# Editing a minibinder against a Haloarcula HalOD1 domain

The target was a HalOD1 output domain-containing protein, or possibly just one domain of it, from the salt-loving archaeon Haloarcula.

Target sequence: MALDPWAPPSQTTVPASVRIIEAVAELEGVDPLALEPGLDEVIDTDALDYLLRHDGAPFTLEFSYGTHHVLLTETAIHIDGRTTLYHD

Starting binder, 94 residues: MSEVIKRIKEELEEAKKNGYEFEIKFKNSDDGPFLKFTGKPDEDHLKTIFKLFFSKGVPSFLFVIRTKNPDGTEYKRAFALTKEELEELEELLQ

Computed backbone of the complex, before any changes:
Amino acid sequence: MALDPWAPPSQTTVPASVRIIEAVAELEGVDPLALEPGLDEVIDTDALDYLLRHDGAPFTLEFSYGTHHVLLTETAIHIDGRTTLYHD
Amino acid sequence: MSEVIKRIKEELEEAKKNGYEFEIKFKNSDDGPFLKFTGKPDEDHLKTIFKLFFSKGVPSFLFVIRTKNPDGTEYKRAFALTKEELEELEELLQ
Repeated sequence: MALDPWAPPSQTTVPASVRIIEAVAELEGVDPLALEPGLDEVIDTDALDYLLRHDGAPFTLEFSYGTHHVLLTETAIHIDGRTTLYHD
Repeated sequence: MSEVIKRIKEELEEAKKNGYEFEIKFKNSDDGPFLKFTGKPDEDHLKTIFKLFFSKGVPSFLFVIRTKNPDGTEYKRAFALTKEELEELEELLQ
């Protein structure tokens, strides 16, 4: 994957919803595609991604996703207190 | 327009003018899940925040504005909204 010459640049914007799904799936040890419930069953993922893409005043957003506590800041995603950066 | 919504408009205009933050929370019908937004009032944020809340059928909201006084102390003004009042507020922000 990282060796693919057609891969997008490392600074491509992965939606926050996708990063949340990936982080939670890693914590649960499951394939992101098998994650239950789906994040879209819990929160409007299009609205979430729009809000976090908006370059405005800083804010925080918190919500429950299953048994997990999600905290979103302008710089990072925190799942149950574990930090995942928006960019790597 | 309802009295609560008039007061919220006044508080939002004051918060915008002074750079105050606001906090919106909802309570689920049980003790567990919640959604909370904290940030400065921005018209696009408010529309999007209401979409987040409405799409999941939240039965009520506690709309909170946090204010920082000149001496650095903070206080909160809280408004309990019905679903109908929240819909009225959303329409005003369209």

The target's site combined a strand running from T60 to S64, nearby H69, a helical face bearing A47, L48, Y50 and L51, and flanking stretches that included V42 to D44 and H54 to F59.

All structures and outcomes here were computed by a structure prediction model, and real binding may differ. Each mutant was compared with its parent, the best design up to that point. The first parent had no reliable placement on the target.

## K to T at position 36, D to T at 44, K to P at 56

Once these edits were introduced, the predicted interaction weakened. They removed charges from the binder's second strand, second helix and a loop, but neither design docked convincingly, so no contact explained the difference.

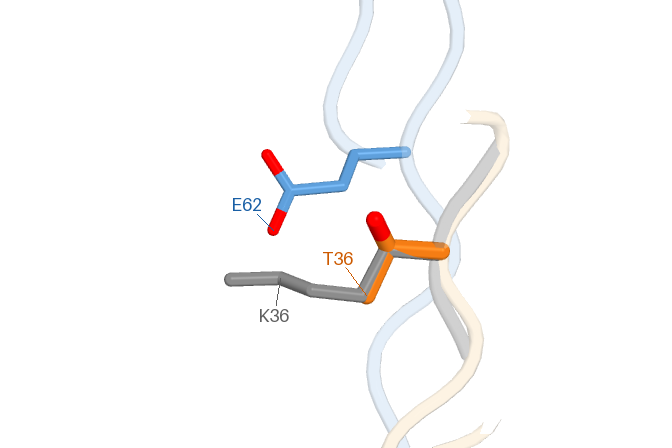
K to T at position 36 near target E62, with the old side chain gray, the new one orange and target residues blue. Throughout, dashed lines are the polar contacts of just the one model drawn; the text counts only contacts that most of the models share.

## P to A at position 33, L to I at 35, T to R at 38, D to E at 44

Swapped into the parent, these changes impaired modelled binding. Three lay in the binder's second strand, where isoleucine is usually comfortable, yet the placement remained uncertain.

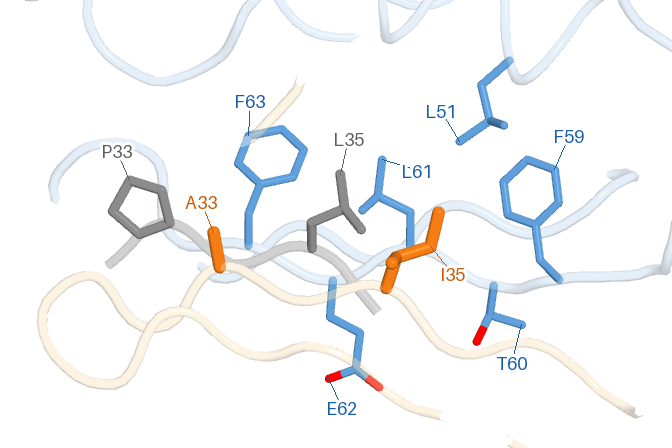
L to I at position 35 and P to A at 33, with the old binder overlaid on the new pose, near target L51 and F59 to F63.

## P to D at position 33, L to I at 35, H to L at 45

Following these edits, the binder was expected to bind more weakly. Leucine made position 45, in its second helix, more hydrophobic, but no credible interface emerged.

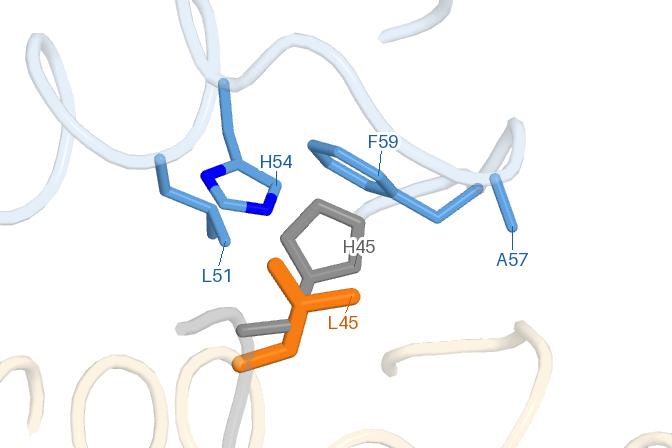
H to L at position 45, with target L51, H54, A57 and F59.

## G to L at position 39, D to A at 44, K to E at 51

Of the two designs, the better predicted binder was the parent. The mutant added bulk to the second strand and altered the second helix's charges, again without a trustworthy pose to interpret.

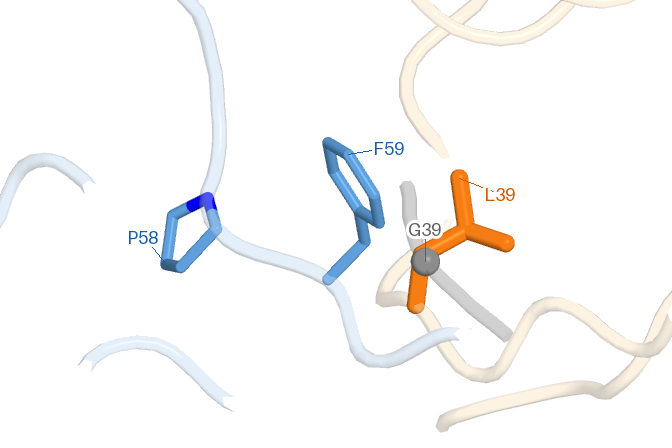
G to L at position 39, beside target P58 and F59.

## P to A at position 33, L to I at 35, K to G at 56

With these edits in place, the computed interaction weakened. Losing a proline and gaining a glycine generally loosens a backbone, though the uncertain docking left the cause open.

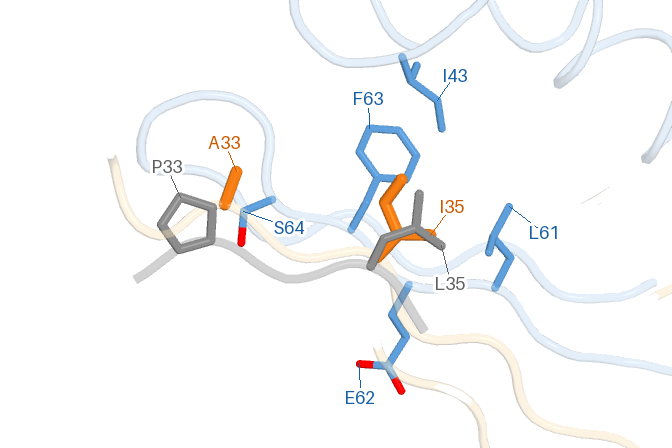
L to I at position 35 and P to A at 33, near target I43 and L61 to S64.

## K to I at position 36, K to R at 40, D to L at 44, L to F at 52

Placed in the parent, this set reduced predicted binding. Trading two of the binder's charges for hydrophobic side chains did not settle it onto the target.

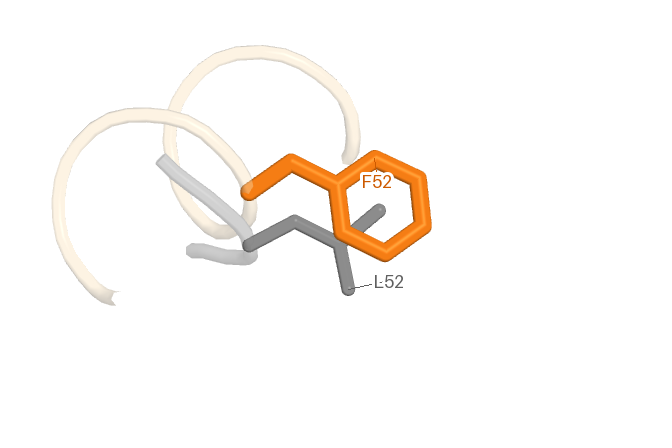
L to F at position 52, with the old binder overlaid on the new pose and no target residue close enough to draw.

## T to S at position 38, K to F at 40, K to R at 51, L to F at 52

After these edits, modelled binding was weaker. Two new aromatic rings brought no dependable pose, and the starting design remained the parent.

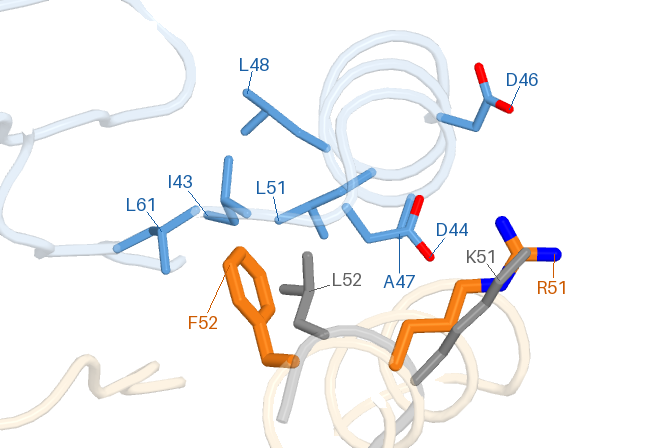
L to F at position 52 and K to R at 51, near target I43, D44, A47, L48, L51 and L61.

## T to R at position 38, D to E at 44, T to V at 48, Q to N at 94

Between parent and mutant, the better predicted binder was the mutant, by a wide margin. A defined interface appeared. Binder V48 packed against target A47, Y50 and L51, a largely nonpolar patch that plausibly preferred valine's methyl to threonine's hydroxyl. Binder E44 hydrogen-bonded to target Y50 and lay against H54. Binder R38 paired with target T60 through backbone atoms, a bond that does not itself require arginine, while N94 made no lasting contact.

The edits at 38 and 44 had already appeared in an unsuccessful mutant, which made V48 an attractive explanation, but it was never tested alone. All four edits were carried forward.

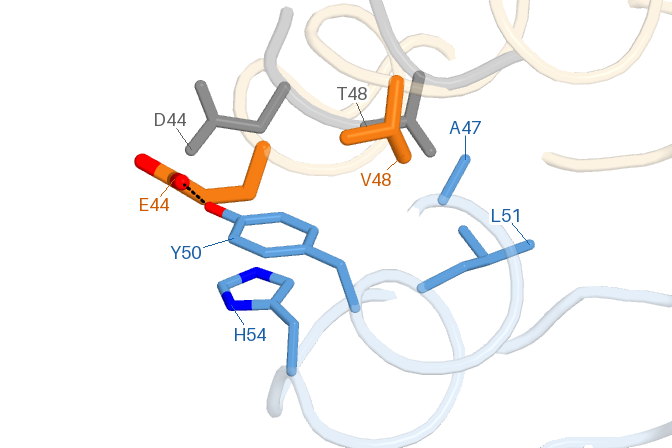
T to V at position 48 and D to E at 44, with target A47, Y50, L51 and H54.

## G to D at position 32, F to Y at 34, K to R at 36, K to A at 40

Once these edits were made, the predicted interaction weakened. Binder F34 had packed against target E62, F63 and H69. Tyrosine kept the backbone pairing with target S64 but lost that packing and another bond to S64, perhaps because its hydroxyl fitted poorly. Binder R36 preserved the lysine's contacts, including a salt bridge to target E62. Elsewhere, hydrogen bonds from binder D42 to the target's A57 backbone and from binder E44 to target Y50 disappeared.

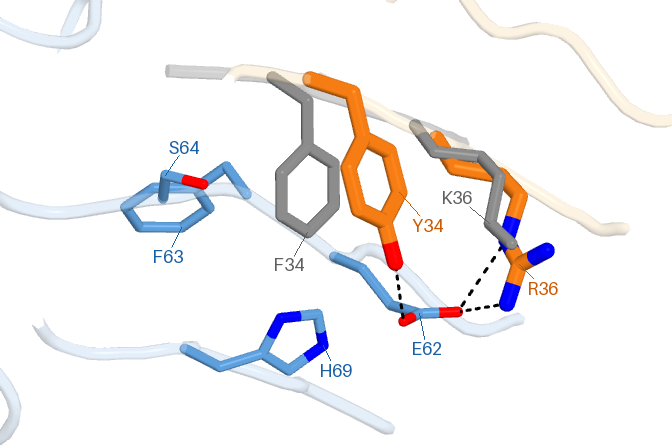
F to Y at position 34 and K to R at 36, with target E62, F63, S64 and H69.

## E to D at position 44, G to N at 57, T to K at 73, Y to S at 75

Swapped into the parent, these changes severely impaired modelled binding. Binder D44 still touched target H54 but lost the hydrogen bond to Y50, probably because aspartate is one carbon shorter. Binder H45 also lost its packing on target A57. The other three positions made no steady contact, though they could have affected the fold.

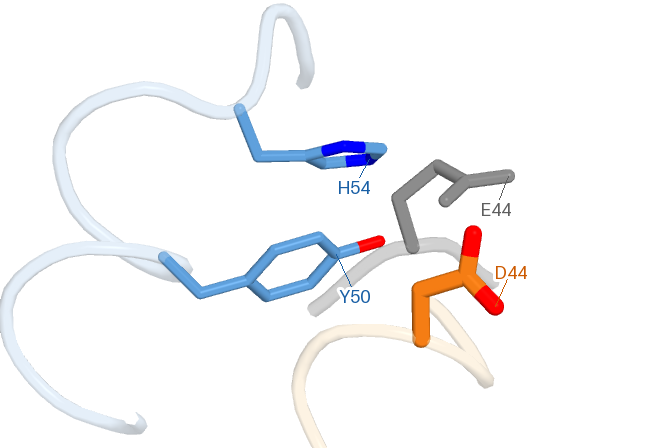
E to D at position 44, with target Y50 and H54.

## E to K at position 43, H to Y at 45, G to K at 57

Following these edits, the binder was predicted to bind more weakly. Binder Y45 kept the histidine's packing against target L51, G56, A57 and F59, and added contact with H54 and a hydrogen bond to the A57 backbone. However, binder D42 lost its own bond to that backbone, so the larger ring may have displaced it. Neither new lysine engaged the target.

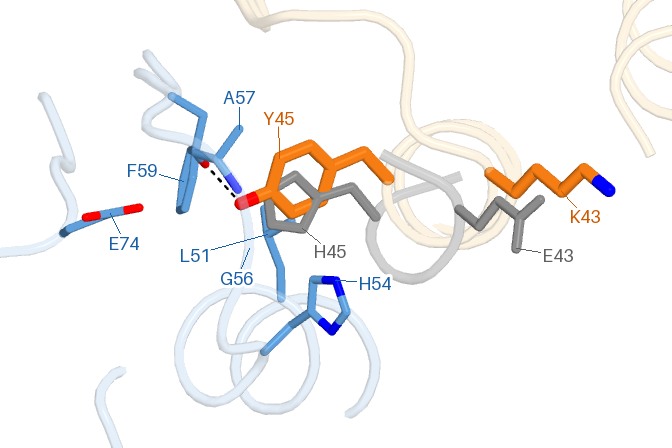
H to Y at position 45 and E to K at 43, with target L51, H54, G56, A57, F59 and E74.

## E to I at position 11, K to I at 27, K to F at 40

Of the pair, the parent was by far the better predicted binder, and the mutant no longer docked reliably. Binder E11 and K27 had made no steady contact, and K40 had only grazed target A57 and P58, so those contacts hardly explained the collapse.

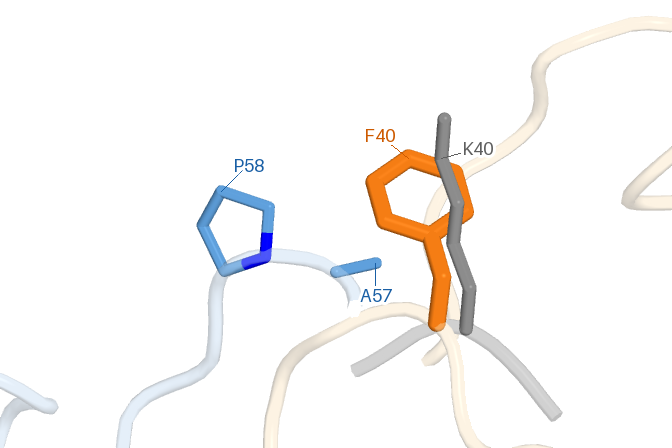
K to F at position 40, beside target A57 and P58.

## H to Y at position 45, G to K at 57, F to L at 63

With these edits introduced, the computed interaction weakened. This time binder Y45 kept none of the histidine's contacts, and binder K57 and L63 stayed clear of the target. As in the earlier tyrosine mutant, binder D42 lost its bond to target A57.

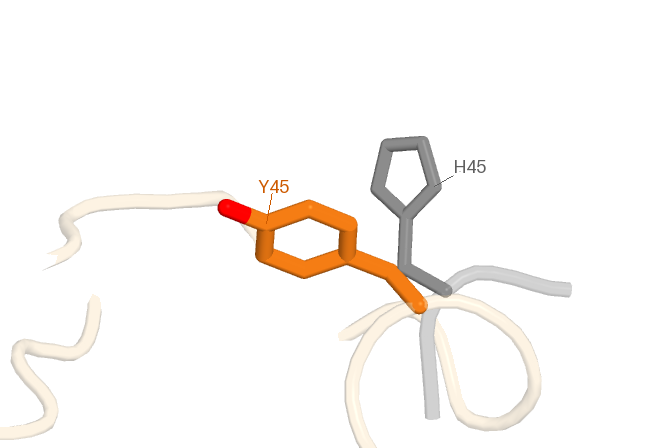
H to Y at position 45, with the old binder overlaid on the new pose and no target residue within drawing range.

## K to Y at position 36, K to Y at 47, K to R at 51

Placed in the parent, these changes lowered predicted binding, and the binder took a different pose. Binder K36 had supplied backbone pairing, packing and a salt bridge with target E62, and tyrosine kept none of them. Losing the positive charge may have mattered, since arginine had preserved all three. Binder positions 47 and 51 also lost their glancing contacts.

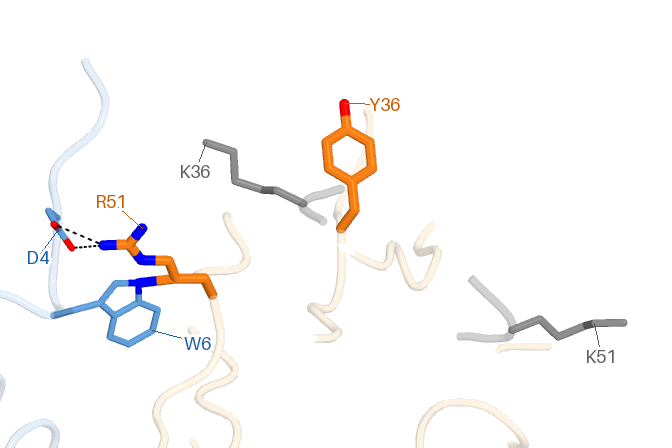
K to Y at position 36 and K to R at 51, with the old binder overlaid on the new pose, near target D4 and W6.

## G to M at position 39, K to W at 40, L to W at 52

After these edits, modelled binding was weaker and the pose changed. Binder L52 had nestled among target I43, A47, L48 and L61, whereas none of the new residues held a contact. Tryptophan may have been too large for that hydrophobic pocket, although the bulk added at 39 and 40 could also have dislodged the binder.

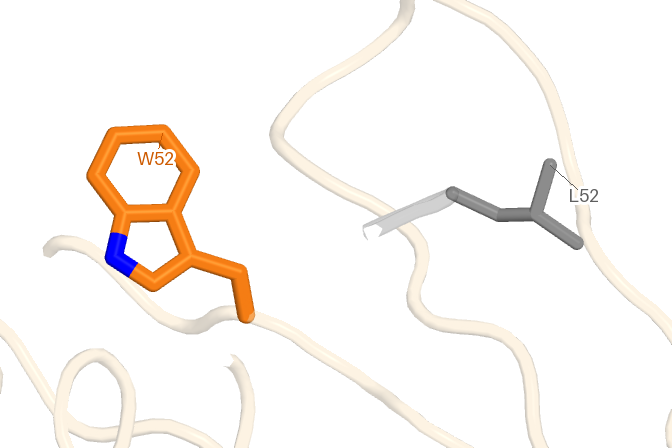
L to W at position 52, with the old binder overlaid on the new pose and no target residue near enough to show.

## G to D at position 39, K to F at 40, K to R at 56

Between the two, the better predicted binder was the parent. Binder K56 had only brushed target V42, while arginine packed on V42 and I43 and hydrogen-bonded to the target's D40 backbone. But the pose shifted, bringing binder E3, V4 and R7 onto target H69, F63 and E62, respectively. Binder F34 lost its backbone pairing with target S64 and its packing on E62 and H69, which the new contacts apparently did not repay.

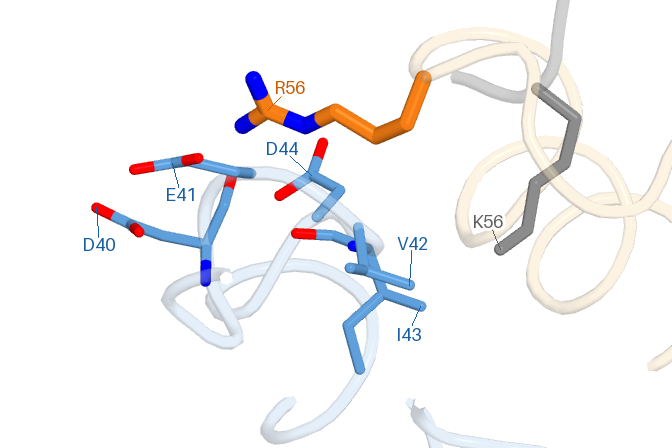
K to R at position 56, with target D40 to D44.

## F to Y at position 34, K to F at 40, V to K at 48, S to R at 55

Once these edits were introduced, the predicted interaction weakened sharply and no reliable pose remained. Lysine at binder position 48 would have pressed a charge against target A47, Y50 and L51, a plausible cause. Binder Y34 and F40 had also featured in losing mutants, so the blame could not be assigned.

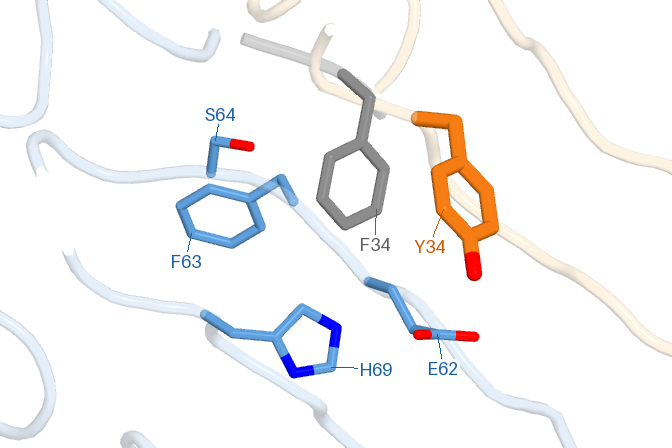
F to Y at position 34, with the mutant overlaid on the parent's pose, near target E62, F63, S64 and H69.

## A to G at position 15, P to D at 33, G to K at 57

Swapped into the parent, these changes greatly boosted predicted binding. The contacts explained little. Binder G15 and K57 had no steady partner, and D33 only skimmed target S64, as proline had, though binder K51 gained packing on target A47. Removing proline may have eased the strand beside binder F34, but D33 and K57 had each appeared in losing mutants, and no edit was isolated. All three were carried forward.

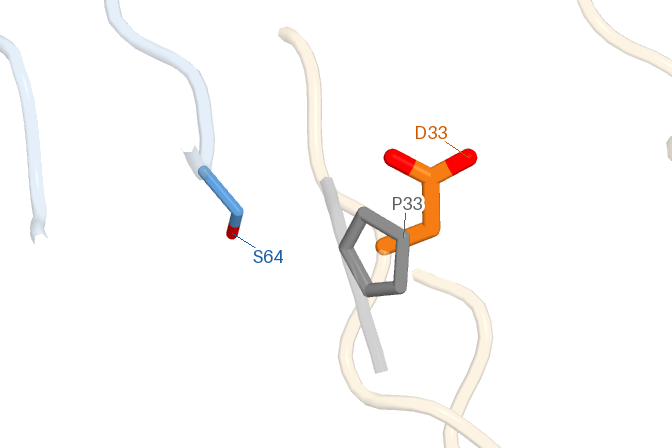
P to D at position 33, beside target S64.

## H to M at position 45, K to F at 47, K to H at 51

Following these edits, the binder was expected to bind far more weakly. Binder M45 kept target L51 and F59 and reached H54, but lost G56 and A57. Binder H51 replaced the lysine's salt bridge to target D44 with a hydrogen bond and packing, probably a poorer match for a carboxylate, and lost contact with A47. Binder F47 made no steady contact, and binder D42 switched from target A57 to H54.

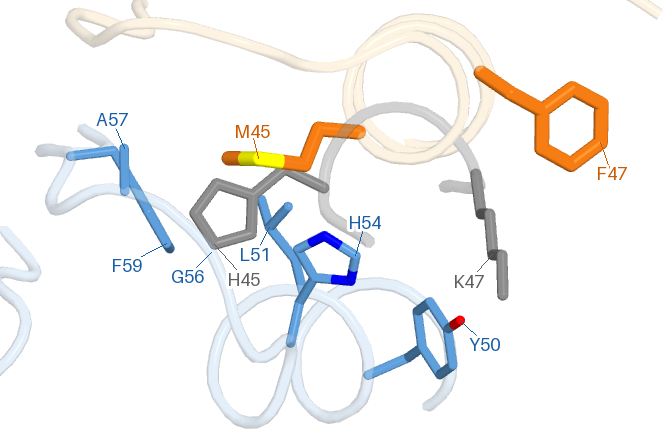
H to M at position 45 and K to F at 47, with target Y50, L51, H54, G56, A57 and F59.

## The final design and what the target wanted

The best design combined the edits at 38, 44, 48 and 94 with those at 15, 33 and 57. It was predicted to bind far better than the start, with a confidently modelled interface.

Final sequence: MSEVIKRIKEELEEGKKNGYEFEIKFKNSDDGDFLKFRGKPDEEHLKVIFKLFFSKKVPSFLFVIRTKNPDGTEYKRAFALTKEELEELEELLN

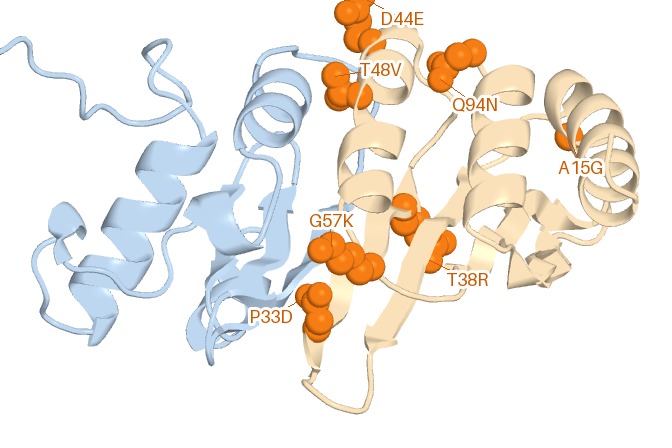
The final complex, with the target pale blue, the binder pale orange and side chains differing from the start as orange spheres.

The predictions favored a binder strand paired with the target's, with backbone bonds from binder F34, K36 and R38 to target S64, E62 and T60. Hydrophobic side chains backed this pairing: binder F34 against target F63 and H69, L35 against L61 and F63, and F37 against F59 and L61.

On the binder's helix, they favored aliphatic V48 and L52 against the patch around target A47, and histidine at 45 against target L51, G56, A57 and F59. Polar links completed the interface: the long acidic binder E44 to target Y50, the positive binder K51 to target D44, and binder D42 and K56 to the backbones of target A57 and V42.

Since edits always came in groups, the cautions were tentative. The predictions disfavored mutants with tyrosine at binder position 34 or 36, aromatics at 40, a shorter acid at 44, any tested replacement of H45, a charge at 48 or a large ring at 52. They also disfavored mutants that gained new contacts while giving up the strand pairing or the bond to target A57.